# A minibinder for a rosid RING-type domain-containing protein

The target is a RING-type domain-containing protein from rosids.

Target sequence: MESKAMHLIRQKEEDLAQAAKKTMELEASLRKAEMESHSWQNLAKAKEAMIMDLNNTLEQARESLVCVSDAPEDAESLFRDQQEGEMKKKSNNNNKMACKHCNARSSCVVFLPCRHLCSCKSCETFLEACPVCNSIKEASIKVFWV

Starting binder sequence: SNVEKKIMRILMLLKNAIKAALNGKADSSLRYLLEVQEILEELEGEPVDEDMKRLIEYAIDIAIILVQRQQ

All structures here are computer models, and the effects on binding are predicted from them rather than measured.

## The target's helix and Arg115

The first trial makes two substitutions in binder helix 3, I65E and Q68L. The binder's Ile65 rests on target Leu65, while its Gln68 only grazes target Leu117. Predicted binding is improved, and both substitutions enter the parent sequence, the best design so far. The new Glu65 still meets target Leu65, and Leu68 lies against target Arg115. Binder Tyr58 and Ile62 also gain contacts with target Arg62 and Leu65, respectively. Leucine may suit the hydrocarbon stem of arginine, but neither substitution can be credited separately.

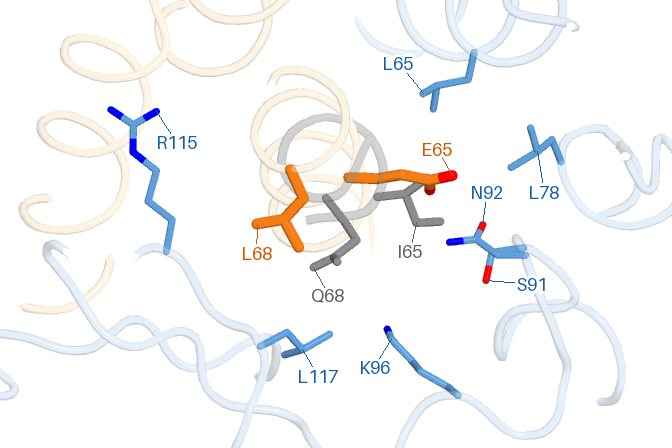
I65E and Q68L, with old side chains in gray, new ones in orange and target residues, including Leu65, Arg115 and Leu117, in blue. Each close-up shows one of several predicted models, with close polar atoms joined by dashes; the description keeps to bonds found in a majority of the models.

Next, K5M replaces a helix 1 lysine that has no consistent contact with the target. Predicted binding is essentially unchanged, so the parent sequence keeps Lys5. The methionine just brushes target Leu43, and binder Tyr58 loses its contact with target Arg62. Position 5 is probably too peripheral for a hydrophobic side chain to bury much surface.

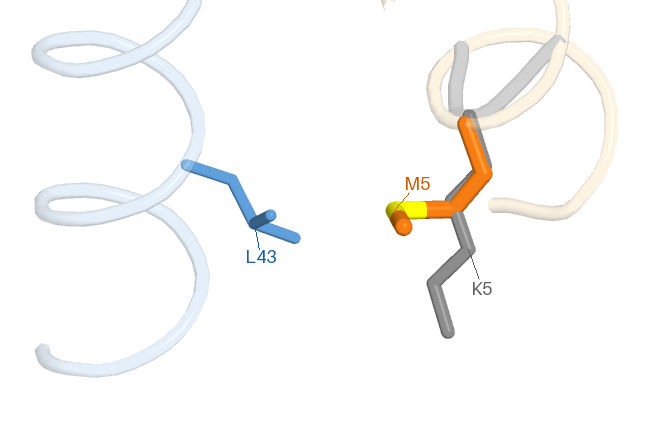
K5M shown with target Leu43.

A59S adds a hydroxyl to a helix 3 alanine nestled against target Leu54 and Leu58. This leaves predicted binding about the same, and the alanine stays. Serine holds on to target Leu54 but not Leu58. Its small size probably lets it fit, although leucine side chains offer its hydroxyl no partner.

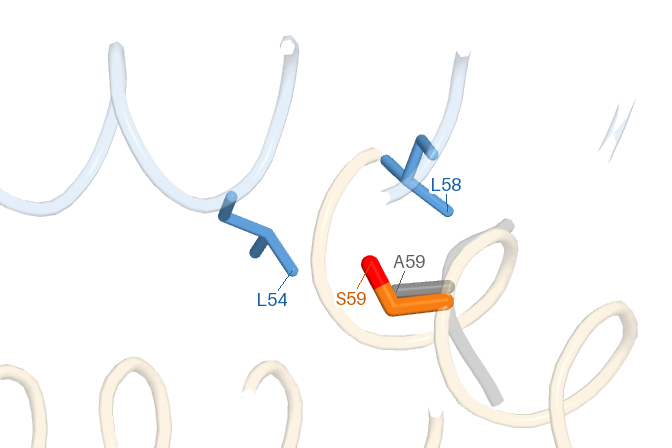
A59S beside target Leu54 and Leu58.

Binder Lys19, in helix 1, lies against target Thr57 before the K19Q substitution. Predicted binding hardly moves, and the glutamine is not adopted. It makes only a glancing contact with that threonine, which suggests that neither the lysine's charge nor its packing contributes much.

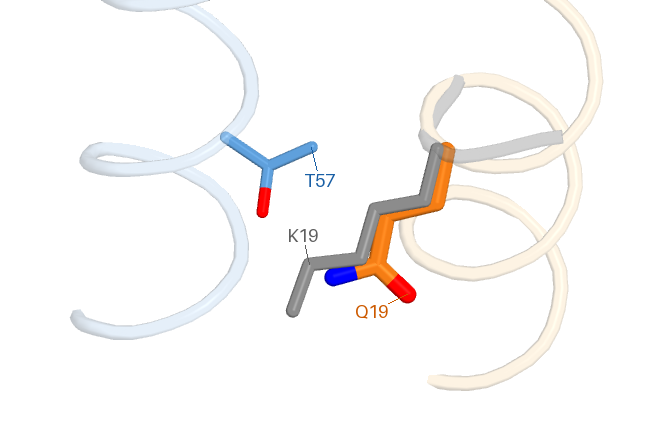
K19Q near target Thr57.

## Binder helix 2

L34I alters a binder leucine that touches Leu112 and Ile141 in the target's strands. Predicted binding is reduced, so Leu34 remains. Isoleucine finds no stable contact with the target, although binder Gln37 now leans on target Lys142. The two isomers are similarly hydrophobic, so shape is the likely cause: isoleucine branches closer to the backbone and seems unable to reach the same surface.

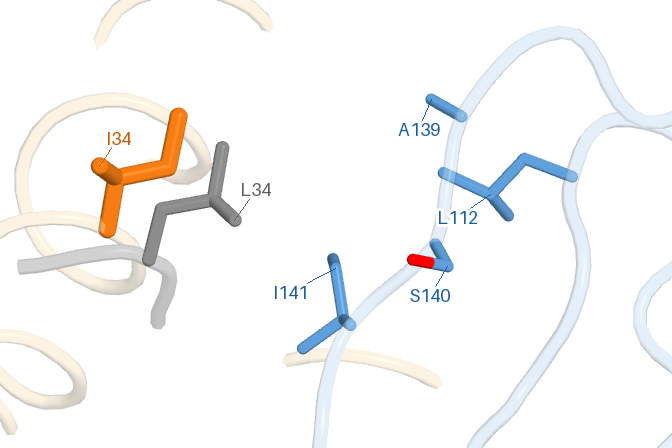
L34I with target Leu112, Ala139, Ser140 and Ile141.

The pair A26D and D27E faces target Arg115, which binder Ala26 skims and binder Asp27 holds in a salt bridge. There is no appreciable change in predicted binding, and neither is kept. Both new side chains form salt bridges with the arginine. A further acid may add little once that charge has a partner, especially as neighboring acids repel each other.

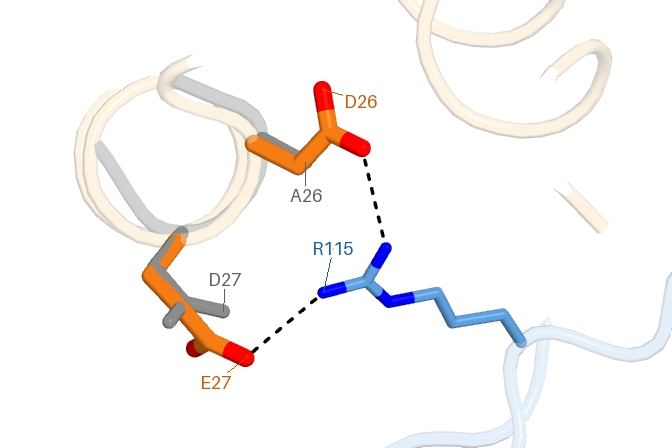
A26D and D27E around target Arg115.

## Around target Asp53 and Thr57

K19H returns to the binder lysine that rests on target Thr57. Predicted binding is again about level, and Lys19 stays. Histidine both touches the threonine and hydrogen-bonds to it. That bond may simply replace one with water, giving little net gain.

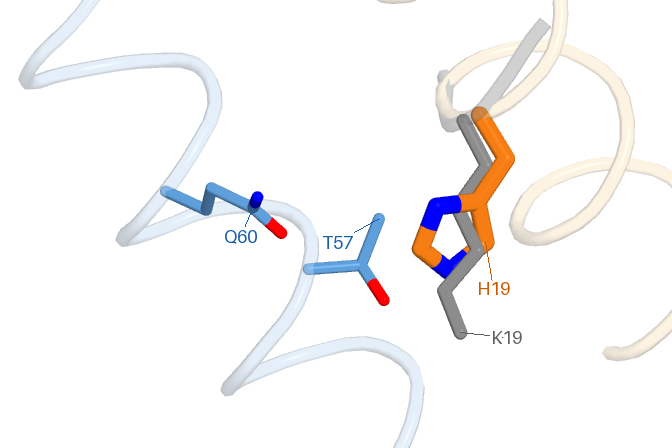
K19H with target Thr57 and Gln60.

The next trial combines K15E in helix 1 with L66V in helix 3. Binder Lys15 lies along target Asp53 and Thr57, forming a salt bridge with the aspartate, while binder Leu66 meets target Leu65. Together they leave predicted binding effectively unchanged, and the parent sequence stands. Glu15 still touches both target residues and hydrogen-bonds to the threonine, perhaps offsetting the lost salt bridge. Val66 keeps the contact with target Leu65, though binder Ile62 loses its own.

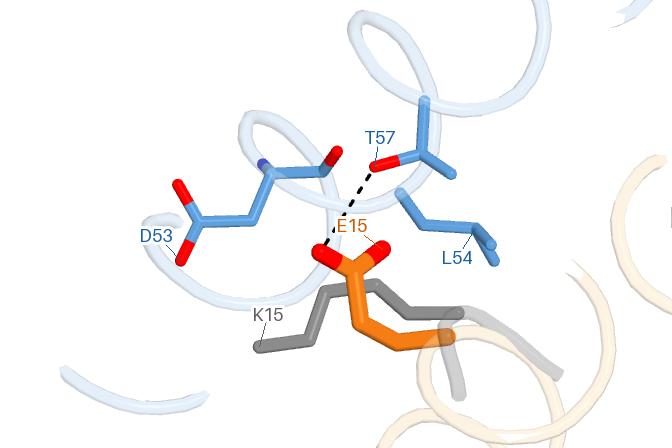
K15E with target Asp53, Leu54 and Thr57.

## Binder helices 2 and 3

E57Q removes the charge from a helix 3 glutamate that touches target Trp145 and hydrogen-bonds to its backbone. Predicted binding stays much as it was, so Glu57 is retained. Glutamine bonds to the backbone of target Val143 and Trp145 and settles against target Phe144. An amide can both donate and accept hydrogen bonds, and here it seems to trade one arrangement for a comparable one.

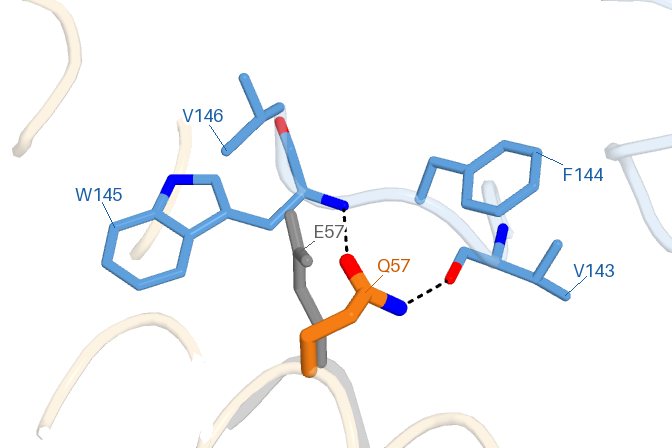
E57Q alongside target Val143, Phe144, Trp145 and Val146.

L33M and A59E come together. Binder Leu33 sits on target Ile141, and binder Ala59 on target Leu54 and Leu58. Predicted binding is greatly reduced, and both are discarded. The new residues keep those neighbors, but binder Met8, Ile18 and Met52 lose their respective contacts with target Ala46, Leu58 and Ile51. A plausible cause is the larger, charged glutamate pressed against leucines where a small serine is tolerated, though the methionine may contribute.

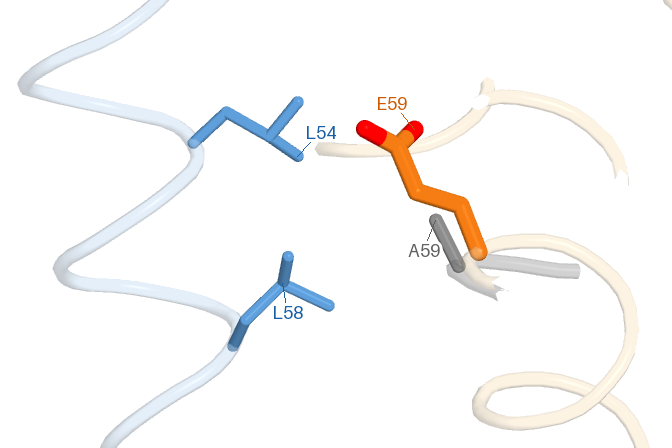
A59E beside target Leu54 and Leu58.

Another pair, L30N and L68F, changes two binder leucines. Leu30 touches target Leu112, Arg115 and Ile141, and Leu68 touches the same arginine. The result is reduced predicted binding, so both leucines stay. Asn30 retains only target Leu112, whereas Phe68 reaches target Leu117 as well as Arg115. Binder Leu34 also separates from target Leu112. Thinner hydrophobic cover over the strands may outweigh the phenylalanine's extra reach, but the two effects are not separated.

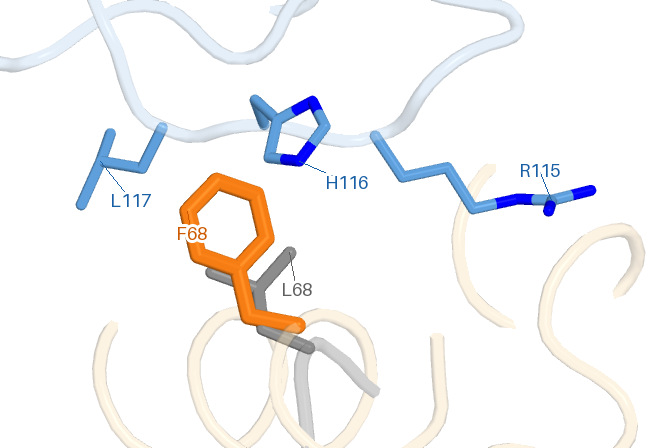
L68F with target Arg115, His116 and Leu117.

## The target's C-terminal tail

V48M falls in the loop between binder helices 2 and 3, where the valine contacts target Trp145. Predicted binding is improved, and Met48 joins the parent sequence. The methionine itself has no lasting target contact, and binder Leu40, Lys53 and Ile56 also let go of the tryptophan. Instead, binder Glu57 and Tyr58 meet target Val146, and binder Ile60 meets target Phe144. The benefit appears indirect, with the tail settling differently along helix 3, though the contacts do not reveal why.

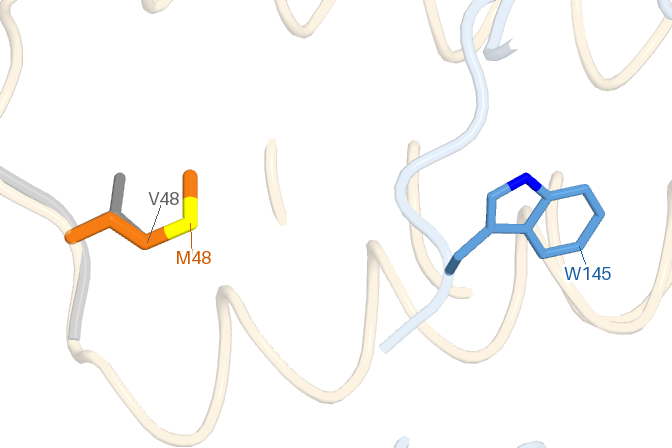
V48M shown with target Trp145.

In this parent sequence, D61L replaces a helix 3 aspartate that hydrogen-bonds to the backbone of target Phe144, Trp145 and Val146 and rests against the first two. Predicted binding is reduced, and Asp61 is kept. Leucine touches target Val143 and Phe144, while the contacts of binder Tyr58 with target Val146 and binder Ile60 with target Phe144 disappear. The carboxylate probably holds the tail by its backbone NH groups, which a hydrocarbon cannot do.

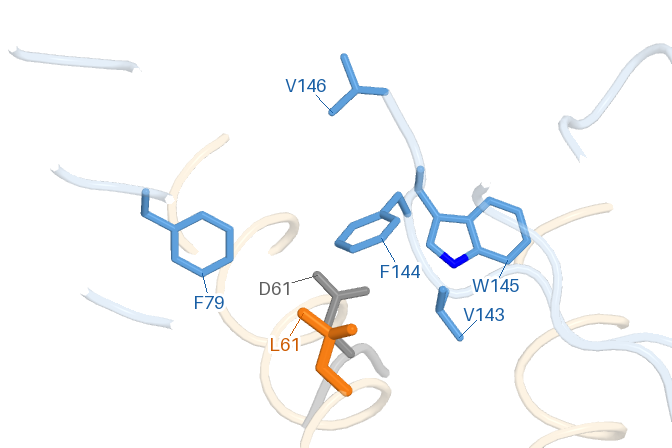
D61L with target Phe79 and the stretch from Val143 to Val146.

E57Q is now tried with Met48 present, where binder Glu57 lies against target Phe144 and Val146. This time predicted binding is reduced, so the glutamate remains. Glutamine keeps target Phe144 and bonds to the backbone of target Val143, but both it and binder Tyr58 lose target Val146. Binder Asp61 also loses its bond to target Phe144. A substitution that was neutral earlier seems to disturb the tail in its new position.

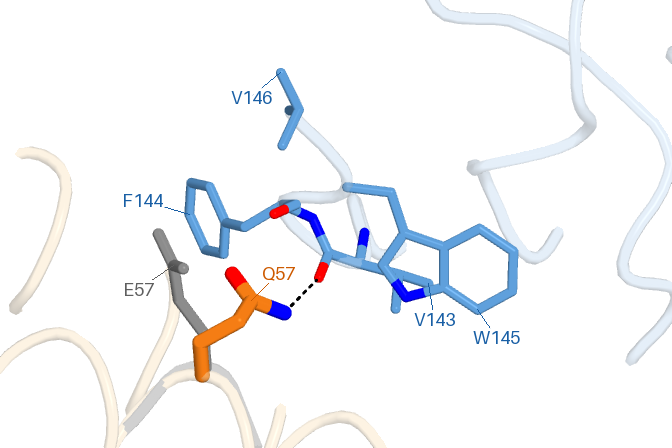
E57Q with the target residues from Val143 to Val146.

## The target's helix and strands

L11D and L34K put charges in helices 1 and 2. Binder Leu11 contacts target Met50, and binder Leu34 covers target Leu112, Ala139 and Ile141. Predicted binding is sharply reduced, and neither is carried forward. Asp11 still meets the methionine, but binder Met8 comes away from target Leu43, Lys47 and Met50. Lys34 merely grazes target Ala139 and Ile141. Both sites are largely nonpolar, so either charge could be responsible, as could the loss of leucine's shape at position 34.

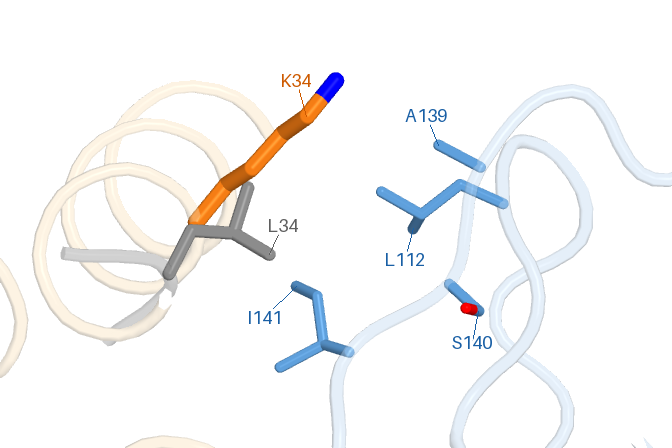
L34K with target Leu112, Ala139, Ser140 and Ile141.

Q37H is paired with L55F. Binder Gln37, in helix 2, hydrogen-bonds to the backbone of target Ser140 and Lys142, while binder Leu55, in helix 3, touches target Leu54. A large reduction in predicted binding follows, and the pair is dropped. His37 keeps only the bond to target Lys142, and Phe55 spreads over target Ile51, Leu54, Asn55 and Leu58. Binder Glu57 and Tyr58 lose target Val146. The phenyl ring may crowd the helix despite touching more of it, or the missing hydrogen bond may matter, or both.

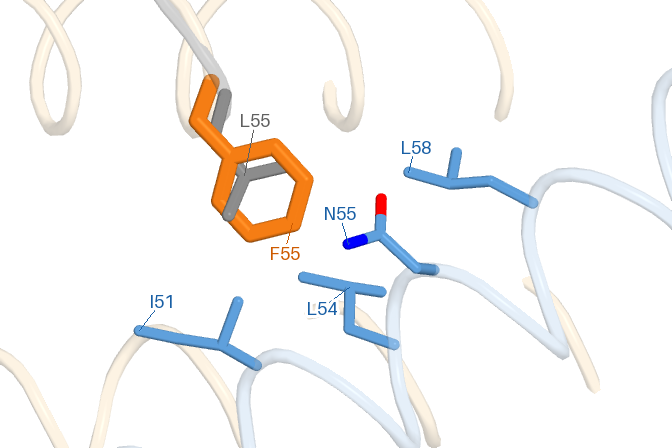
L55F among target Ile51, Leu54, Asn55 and Leu58.

E65Y and R69L lie near the end of helix 3, where binder Glu65 rests on target Leu65 and binder Arg69 hydrogen-bonds to the side chain and backbone of target Ser64. Predicted binding is practically unchanged, and the parent sequence is retained. Tyr65 keeps the contact with target Leu65, which Leu69 only brushes. The serine bonds vanish, and binder Leu68 leaves target Val110 and Arg115. The contacts do not explain why these losses cost so little.

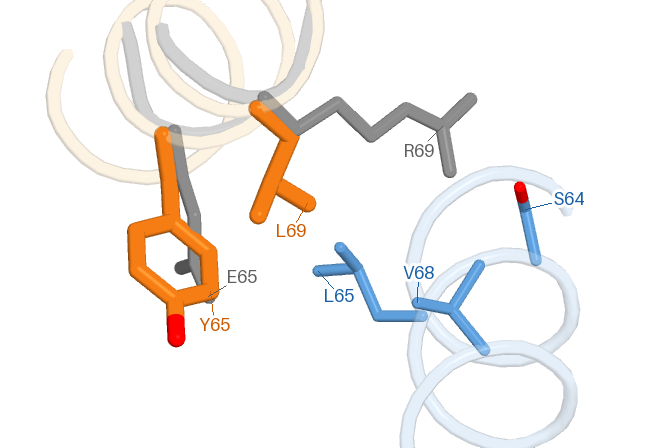
E65Y and R69L with target Ser64, Leu65 and Val68.

K19R keeps the positive charge of the binder lysine lying on target Thr57. Predicted binding shows no real change, so Lys19 stays. Arginine makes only faint contact with target Thr57 and Gln60. Together with the glutamine and histidine results, this suggests a permissive position at the edge of the interface.

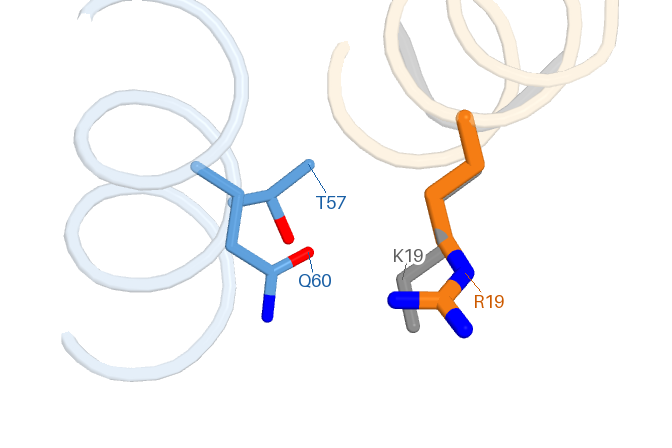
K19R near target Thr57 and Gln60.

## The interface as a whole

The best design carries V48M, I65E and Q68L, and its predicted binding is greatly improved over the starting binder's, with a confidently modelled interface.

Final binder sequence: SNVEKKIMRILMLLKNAIKAALNGKADSSLRYLLEVQEILEELEGEPMDEDMKRLIEYAIDIAIELVLRQQ

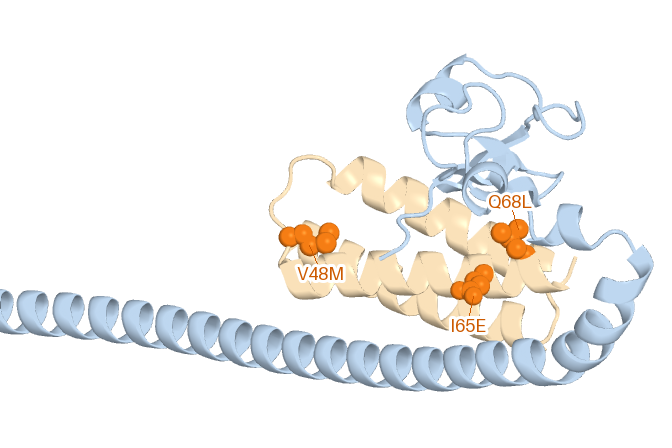
The final complex, with the target in pale blue, the binder in pale orange and the side chains changed by V48M, I65E and Q68L as orange spheres.

Along the target's helix, the predictions favor nonpolar side chains of fitting size. Binder Met8, Leu11, Ile18, Leu55, Ala59 and Ile62 cover a stripe that includes target Met50, Leu54 and Leu58. Position 59 accepts alanine or serine. A charge at binder position 11 or 59, or an aromatic ring at 55, looks risky, although each was tested only in a pair.

On the target's strands, the models favor leucine at binder position 34, where even isoleucine falls short. Paired trials also support keeping binder Leu30 and the backbone hydrogen bonds of binder Gln37. Target Arg115 is met by binder Asp27 and Leu68, and an extra acid there brings no predicted gain.

For the target's tail, the favored combination is binder Met48 in the loop, Glu57 alongside the tail and Asp61 bonding to its backbone. With Met48 present, the predictions argue against leucine at 61 or glutamine at 57. They are largely indifferent to the substitutions tried at binder positions 5 and 19, and place more weight on a close hydrophobic fit and on polar groups that meet the target's backbone.